Interviewer: The target is the TnpV protein from Collinsella intestinalis.

Target sequence: MAKFVTSRPFSGVRQIKFEQLLETNPEWVAQVSERELEDYLYALEKRYQDRCHQLVEENWEKVLAADPTVQGTATAITVGETISARAREIAMSELLEA

Starting nanobody, numbered sequentially along the chain: EVQLVESGGGLVQPGGSLRLSCAASGFTIRLGTNAWFRQAPGKEREGVSGISGAVGSTYYADSVKGRFTISSDNAKNTVYLQMNSLRPEDTAVYYCARGPFPFGNSLDEDYYFYWGKGTLVTVSS

Predicted structure:
């Protein structure tokens, strides 16, 4: 979208949300300034990041409460990867619904 | 509030050493990955080194392997980067970064959600 060229391209979840907004709400994207768009996308990214952090910490604390010896083992890697993938999935769904 | 504060930067001659510190507050570093990134003037920010909180595994960019060492002190909630055999191309602002995901094999900025303001390292004679 040439109308909303920023000083640098979006990346990560900001890029994903920007592409969604261009498809689902192009009139709003056309109305906002470059700064308003950046502020909005960075605010959503922060919510996504904080949500991921919250979900990972909560679920990892449950794992350690059930078995503290998991910390520092190969199981920690596989359990951590599962928790992380689920957290990203949940937080991404919330980001896209915003 | 999550905060990361870097210290230990400065001016050093080629071949010298510096130790960077990153003090974290607002959470413990029992989980997730801590990393150092750097940005030289006119260049994109790049990953330097990371350490996984879950297993203590470390990783390094090829350009710093054998010269830089990342470590952590979980009791102090602090991550360190020991930089030896410094070269002029190591001149950059060094940023501490923290992500919630417990694996540490990524130099991808998208895994790191919280960032310090950076500390300048200048390697010059």
């Amino acid at each position: 979208m040439a109308k909303f060229v920023t000083s640098r391209p979006f990346s990560g979840v900001r890029q994903i949300k920007f592409e969604q907004l261009l498809e689902t709400n192009p009139e709003w994207v056309a109305q906002v300034s470059e700064r308003e768009l950046e502020d909005y996308l960075y605010a959503l990214e922060k919510r996504y990041q904080d949500r991921c952090h919250q979900l990972v910490e909560e679920n990892w604390e449950k794992v350690l409460a059930a078995d503290p010896t998991v910390q520092g083992t190969a199981t920690a890697i596989t359990v951590g990867e599962t928790i992380s993938a689920r957290a990203r999935e949940i937080a991404m769904s919330e980001l896209l619904e915003a | 509030e999550v905060q990361l504060v870097e210290s230990g930067g400065g001016l050093v001659q080629p071949g010298g050493s510096l130790r960077l510190s990153c003090a974290a507050s607002g959470f413990t570093i029992r989980l997730g990955t801590n990393a150092w990134f750097r940005q030289a003037p006119g260049k994109e920010r790049e990953g330097v080194s990371g350490i996984s909180g879950a297993v203590g595994s470390t990783y390094y960019a090829d350009s710093v392997k054998g010269r830089f060492t990342i470590s952590s002190d979980n009791a102090k909630n602090t991550v360190y980067l020991q930089m030896n055999s410094l070269r002029p191309e190591d001149t950059a602002v060094y940023y501490c970064a923290r992500g919630p995901f417990p694996f540490g094999n990524s130099l991808d900025e998208d895994y790191y959600f919280y960032w310090g303001k950076g500390t300048l390292v200048t390697v010059s004679s």

Designer: All the structures and binding outcomes here are computed predictions, not measurements.

Interviewer: What does F113L, in the nanobody's CDR3, do?

Designer: It is expected to hurt binding. Phe113 lies against the target's Gln49 and Cys52, and with leucine the complex has no reliable predicted arrangement. The smaller side chain may cover that helix surface less well than a flat ring. The starting design remains our baseline.

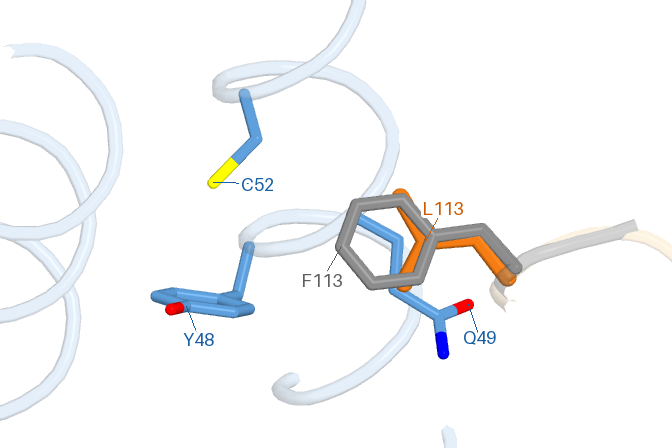
F113L overlaid on the earlier pose near target Tyr48, Gln49 and Cys52, with the old side chain gray, the new one orange and target residues blue. The close-ups each come from a single predicted structure, whose polar contacts are dashed; some don't hold up in repeat predictions, and the text doesn't count them.

Interviewer: And P102F, in the same loop?

Designer: Predicted affinity decreases sharply. Pro102 rests on the target's Gly80, whereas the variant cannot be placed with confidence. Swapping proline for phenylalanine both frees the backbone and adds bulk, which this version of the nanobody may not accommodate.

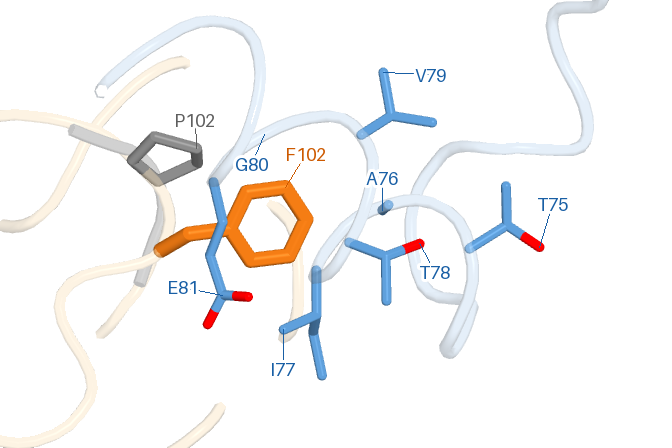
P102F overlaid on the earlier pose, beside the target stretch from Thr75 to Glu81.

Interviewer: What about its neighbor, with F101N?

Designer: That is expected to be a much weaker binder. Phe101 reaches across the target's Cys52, Val56, Ser84 and Arg88, bridging helical segments. With asparagine, no dependable binding mode emerges. A short polar amide is probably a poor replacement for a ring that covers so much surface.

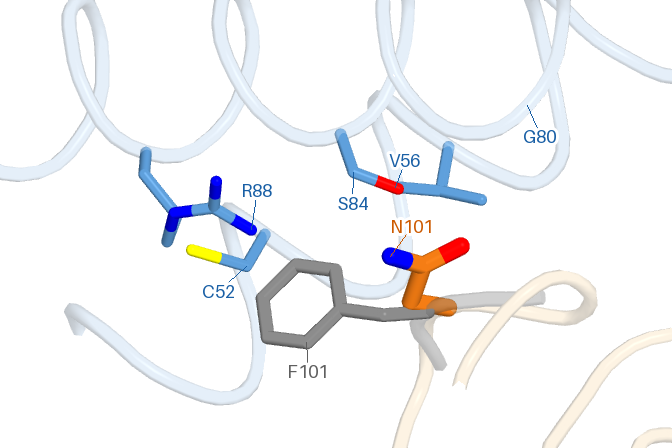
F101N overlaid on the earlier pose, among target Cys52, Val56, Gly80, Ser84 and Arg88.

Interviewer: How does P102F fare with two CDR1 substitutions, as F27S/I29V/P102F?

Designer: Together they are predicted to improve binding, and this becomes the baseline. Phe102 keeps the contact with the target's Gly80, extends to Val56 and Trp60, and forms a backbone hydrogen bond to Ser84. Ser27 gives up Phe27's contact with target His53, while position 29 makes no lasting contact either way.

Elsewhere, the nanobody's Tyr111 gains Arg88 and Phe113 gains Tyr48. Its Arg30 loses a salt bridge to Glu61, and hydrogen bonds from Ala54 to Gly72 and Tyr114 to Asp50 disappear. Since P102F alone is predicted to hurt, the CDR1 changes may let the ring settle in, though their roles cannot be separated.

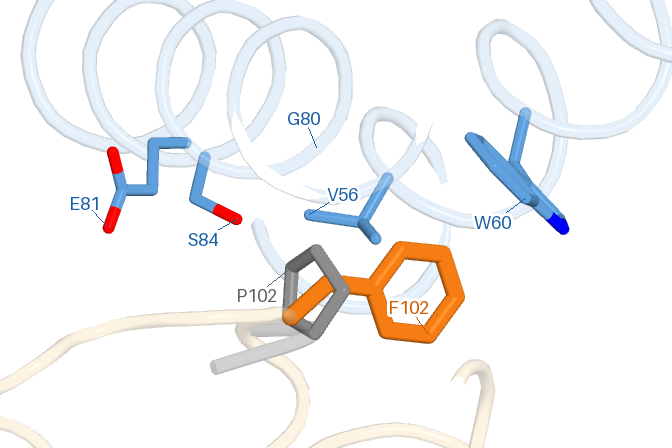
P102F with target Val56, Trp60, Gly80, Glu81 and Ser84.

Interviewer: From there, what happens with V55R/F102T/F103V?

Designer: It is expected to reduce affinity greatly, and the pose becomes uncertain. In the baseline, Val55 in CDR2 touches the target's Ile77, Phe102 covers Val56, Trp60 and Gly80, and Phe103 only grazes Glu81. Putting a charge beside isoleucine or shrinking the ring at 102 could each be costly, but neither is tested alone.

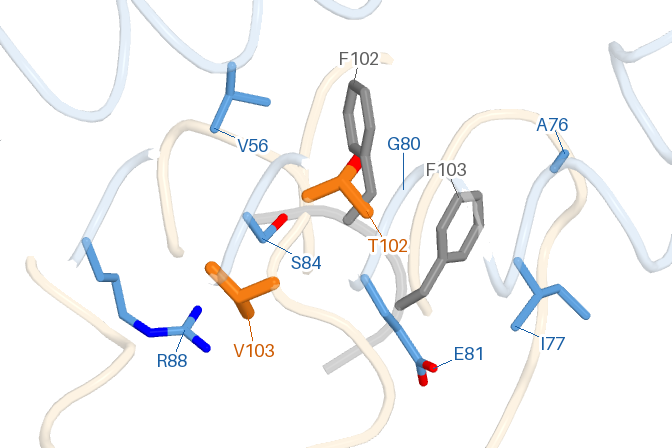
F102T and F103V overlaid on the earlier pose, near target Val56, Ile77, Gly80 and Glu81.

Interviewer: What does G53L do in CDR2?

Designer: Predicted affinity increases, so Leu53 is carried forward. Neither the baseline's glycine nor the new leucine touches the target consistently, so contacts don't explain the gain. Leucine might steady the loop by restricting its backbone, but that is conjecture.

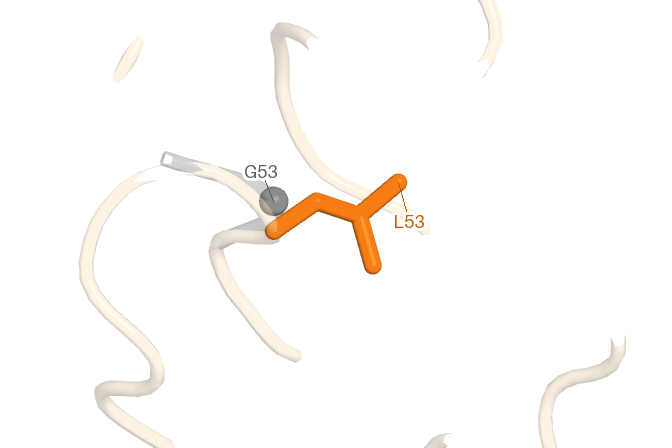
G53L, with no target residue close enough to be drawn.

Interviewer: And replacing another glycine, with G104S?

Designer: This is expected to help, and it joins the baseline. Gly104 already makes a backbone hydrogen bond to the target's Glu81. Serine keeps that and adds a side-chain hydrogen bond, its small hydroxyl being a natural partner for a carboxylate. The nanobody's Val55 also gains contact with Trp60, and Phe102 with Ile77, suggesting a snugger fit around the nonpolar patch.

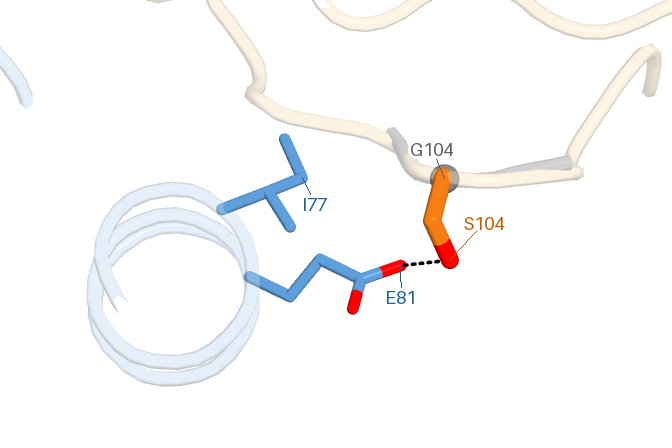
G104S with target Ile77 and Glu81.

Interviewer: How about L31F/F102L/Y111N?

Designer: The combination is predicted to impair binding, and the nanobody shifts on the target. Leu31 in CDR1 lies against Glu57 and Trp60, whereas Phe31 moves onto Val56, Trp60, Gly80 and Ile83, largely Phe102's former territory. Leu102 keeps the Ser84 backbone bond but sits along Ile77, Gly80 and Glu81. Asn111 loses the tyrosine's contact with Arg88.

The nanobody's Val2, Gly26 and Thr28 pick up contacts at His53 or Glu57, but Ala54 loses its backbone bond to Gln71, and Val55 leaves Trp60 and Ala76. The new contacts apparently don't repay the losses, though no single substitution can be blamed.

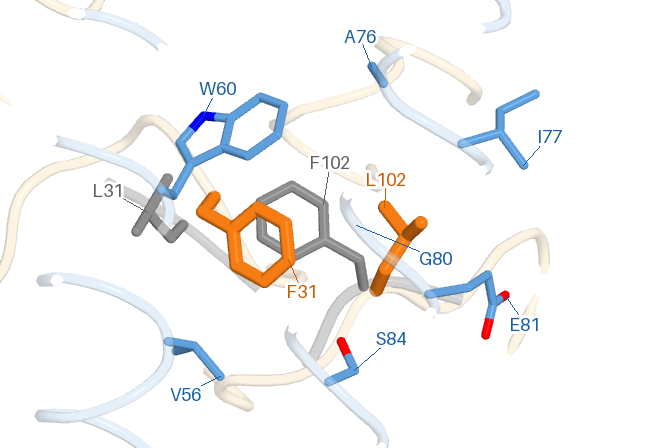
F102L and L31F near target Val56, Trp60, Ile77, Gly80 and Ser84.

Interviewer: What does F113L do on the present baseline?

Designer: It is expected to hurt badly. Phe113 now spans the target's Tyr48, Gln49, Cys52 and His53, and leucine again leaves the placement unresolved. The same direction in both backgrounds suggests that this patch needs more than a merely hydrophobic side chain.

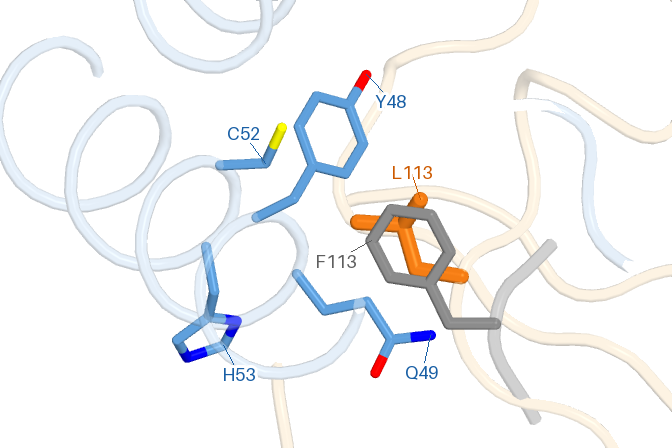
F113L with target Tyr48, Gln49, Cys52 and His53.

Interviewer: And next door, Y114M?

Designer: Predicted affinity decreases steeply. Tyr114 both leans on the target's His53 and hydrogen-bonds to it, while the methionine variant has no trustworthy pose. Flexible methionine offers neither a ring nor a hydroxyl, and either loss could matter.

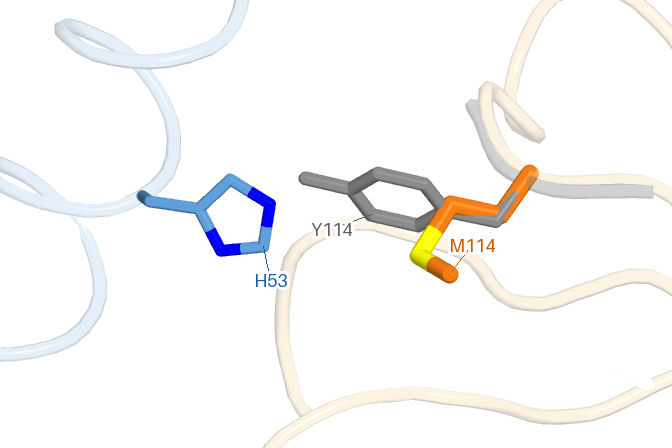
Y114M overlaid on the earlier pose, beside target His53.

Interviewer: Back in CDR2, what comes of V55Y?

Designer: It is expected to be a weaker binder. Val55 nestles against the target's Trp60, Ala76 and Ile77. Tyrosine retains Ala76 and Ile77 but loses Trp60, and the nanobody's Phe102 parts from Ile77 too. The larger side chain seems to disturb a cluster that compact valine fits.

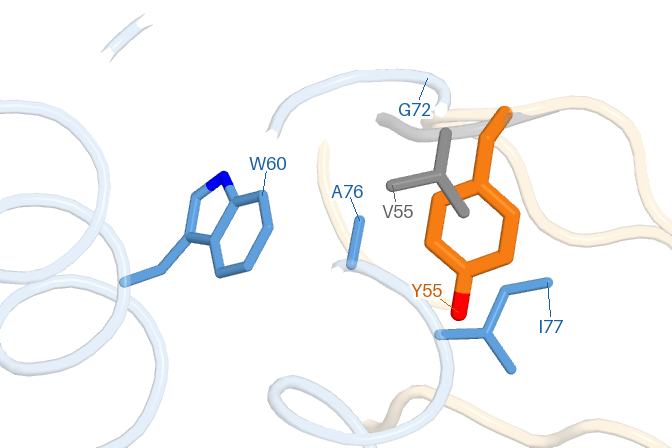
V55Y with target Trp60, Gly72, Ala76 and Ile77.

Interviewer: What about L31V?

Designer: That is predicted to impair binding. Valine touches the same target residues as leucine, Glu57 and Trp60, so the contacts alone don't account for it. Being shorter, it may cover the tryptophan less fully.

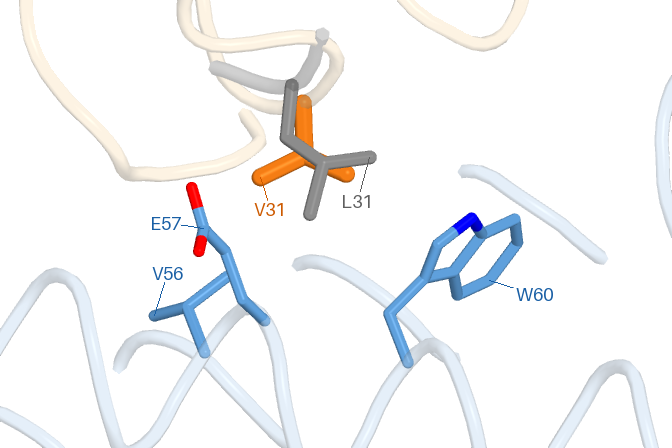
L31V with target Val56, Glu57 and Trp60.

Interviewer: Suppose the original proline returns, with F102P?

Designer: The reversal is expected to reduce affinity substantially. Proline touches only the target's Gly80, giving up Val56, Trp60, Ile77 and the backbone bond to Ser84. Nearby, the nanobody's Val55 loses Trp60, Ser57 loses Ile77, and Ser104 loses its backbone bond to Glu81. This isolates Phe102's value in the present background, where it appears to support its neighbors as well.

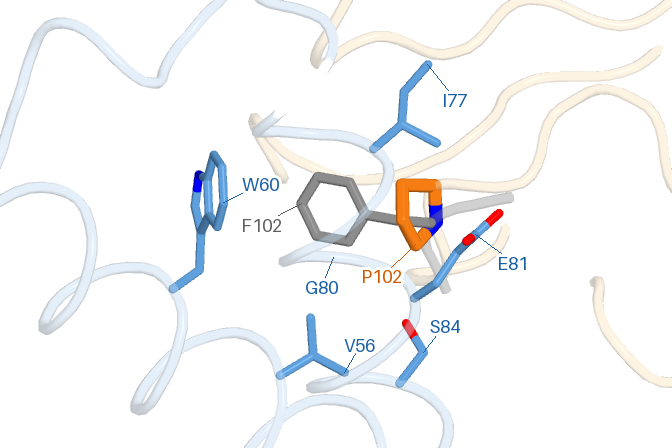
F102P with target Val56, Trp60, Ile77, Gly80, Glu81 and Ser84.

Interviewer: How does F103W/S104N/Y114I turn out?

Designer: It is expected to be a far weaker binder, with no clear docking position. Phe103 only brushes the target's Ile77, Glu81 and Arg88, but Ser104 hydrogen-bonds to Glu81 and Tyr114 to His53. Losing the tyrosine could be enough, judging by Y114M, although the bulkier residues at 103 and 104 may contribute.

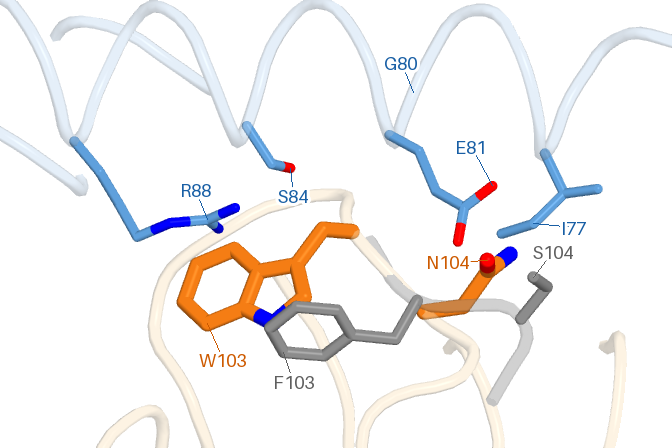
F103W and S104N overlaid on the earlier pose, near target Ile77, Gly80, Glu81, Ser84 and Arg88.

Interviewer: And S57V, in CDR2?

Designer: Predicted affinity is essentially unchanged, so the baseline keeps serine. Both side chains touch the target's Ile77. Valine might seem the better partner for isoleucine, but it reaches nothing new, and this position seems to accept either small residue.

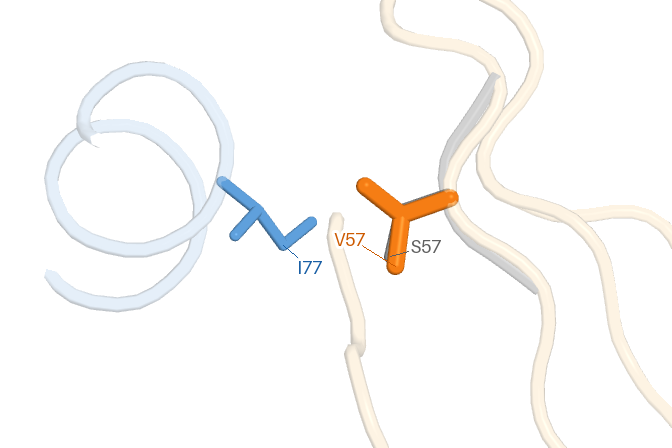
S57V beside target Ile77.

Interviewer: What is the effect of L31N/F103Y/F113Y?

Designer: It is predicted to impair binding severely, leaving the pose in doubt. Asparagine replaces the leucine that meets the target's Glu57 and Trp60. Hydroxyls are added to the lightly engaged Phe103 and to Phe113, which covers Tyr48, Gln49, Cys52 and His53. Burying unpaired polar groups is generally costly, but which substitution matters most is unknown.

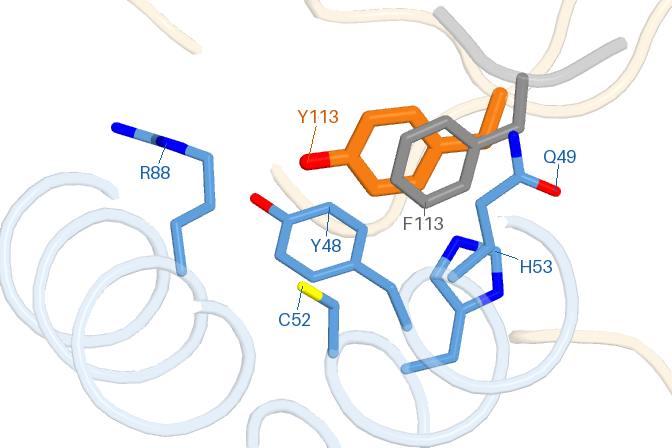
F113Y with target Tyr48, Gln49, Cys52, His53 and Arg88.

Interviewer: What happens with P100Y, in CDR3?

Designer: Predicted affinity decreases markedly. Tyrosine touches the target's His53 just as proline does, but CDR2 suffers: Ala54 loses its backbone bond to Gln71, and Val55 loses Trp60 and Ala76. Proline's compact, rigid ring may hold the nanobody in a position that lets both loops engage.

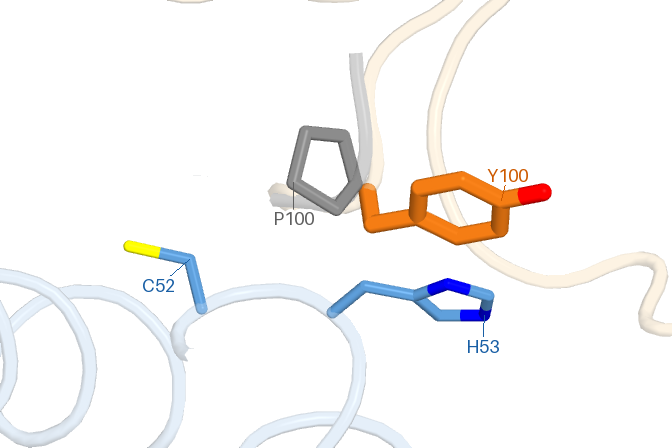
P100Y with target Cys52 and His53.

Interviewer: And F101Y/F103N/D110E?

Designer: This is expected to hurt considerably. Tyr101 keeps phenylalanine's contacts with the target's Cys52, Val56, Ser84 and Arg88, and Asn103 stays marginal. Glu110 reaches Gly12 and hydrogen-bonds to its backbone, where aspartate only skims it. However, the nanobody's Ser57 and Phe102 both lose Ile77, and Phe113 loses Tyr48. A peripheral hydrogen bond apparently cannot offset looser central packing, whichever substitution causes that.

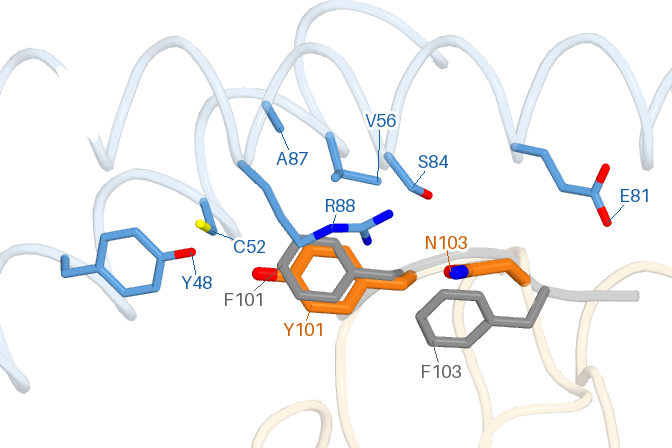
F101Y and F103N near target Cys52, Val56, Glu81, Ser84 and Arg88.

Interviewer: Which design is best overall?

Designer: The one carrying F27S/I29V/G53L/P102F/G104S. It is expected to be a much stronger binder than the starting nanobody, and its interface is predicted with confidence.

Final sequence: EVQLVESGGGLVQPGGSLRLSCAASGSTVRLGTNAWFRQAPGKEREGVSGISLAVGSTYYADSVKGRFTISSDNAKNTVYLQMNSLRPEDTAVYYCARGPFFFSNSLDEDYYFYWGKGTLVTVSS

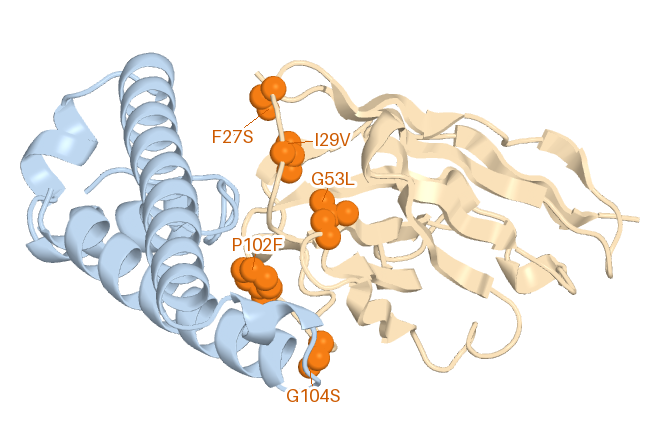
The whole final complex, with the target pale blue, the nanobody pale orange and side chains that differ from the start as orange spheres.

Interviewer: So what does this target want from a binder?

Designer: The predictions favor aromatic CDR3 side chains laid across its helices. Phe101 bridges the target's Cys52 and Val56 to Ser84 and Arg88. Phe102 covers Val56, Trp60, Ile77 and Gly80, though its benefit appears only in backgrounds carrying F27S/I29V. Phe113 covers the helix face from Tyr48 to His53, and Tyr114 offers His53 both a ring and a hydrogen bond.

Around those, they favor closely fitted nanobody residues: leucine at 31 and compact valine at 55 against target Trp60, proline at 100 beside His53, and serine at 104 bonding to Glu81. Leu53 is favored without an evident contact, and position 57 accepts serine or valine.

They argue against replacing those aromatics with smaller or nonaromatic residues, shortening Leu31, putting bulky tyrosine at 55 or 100, and gaining peripheral contacts at the expense of packing around the target's Trp60 and Ile77.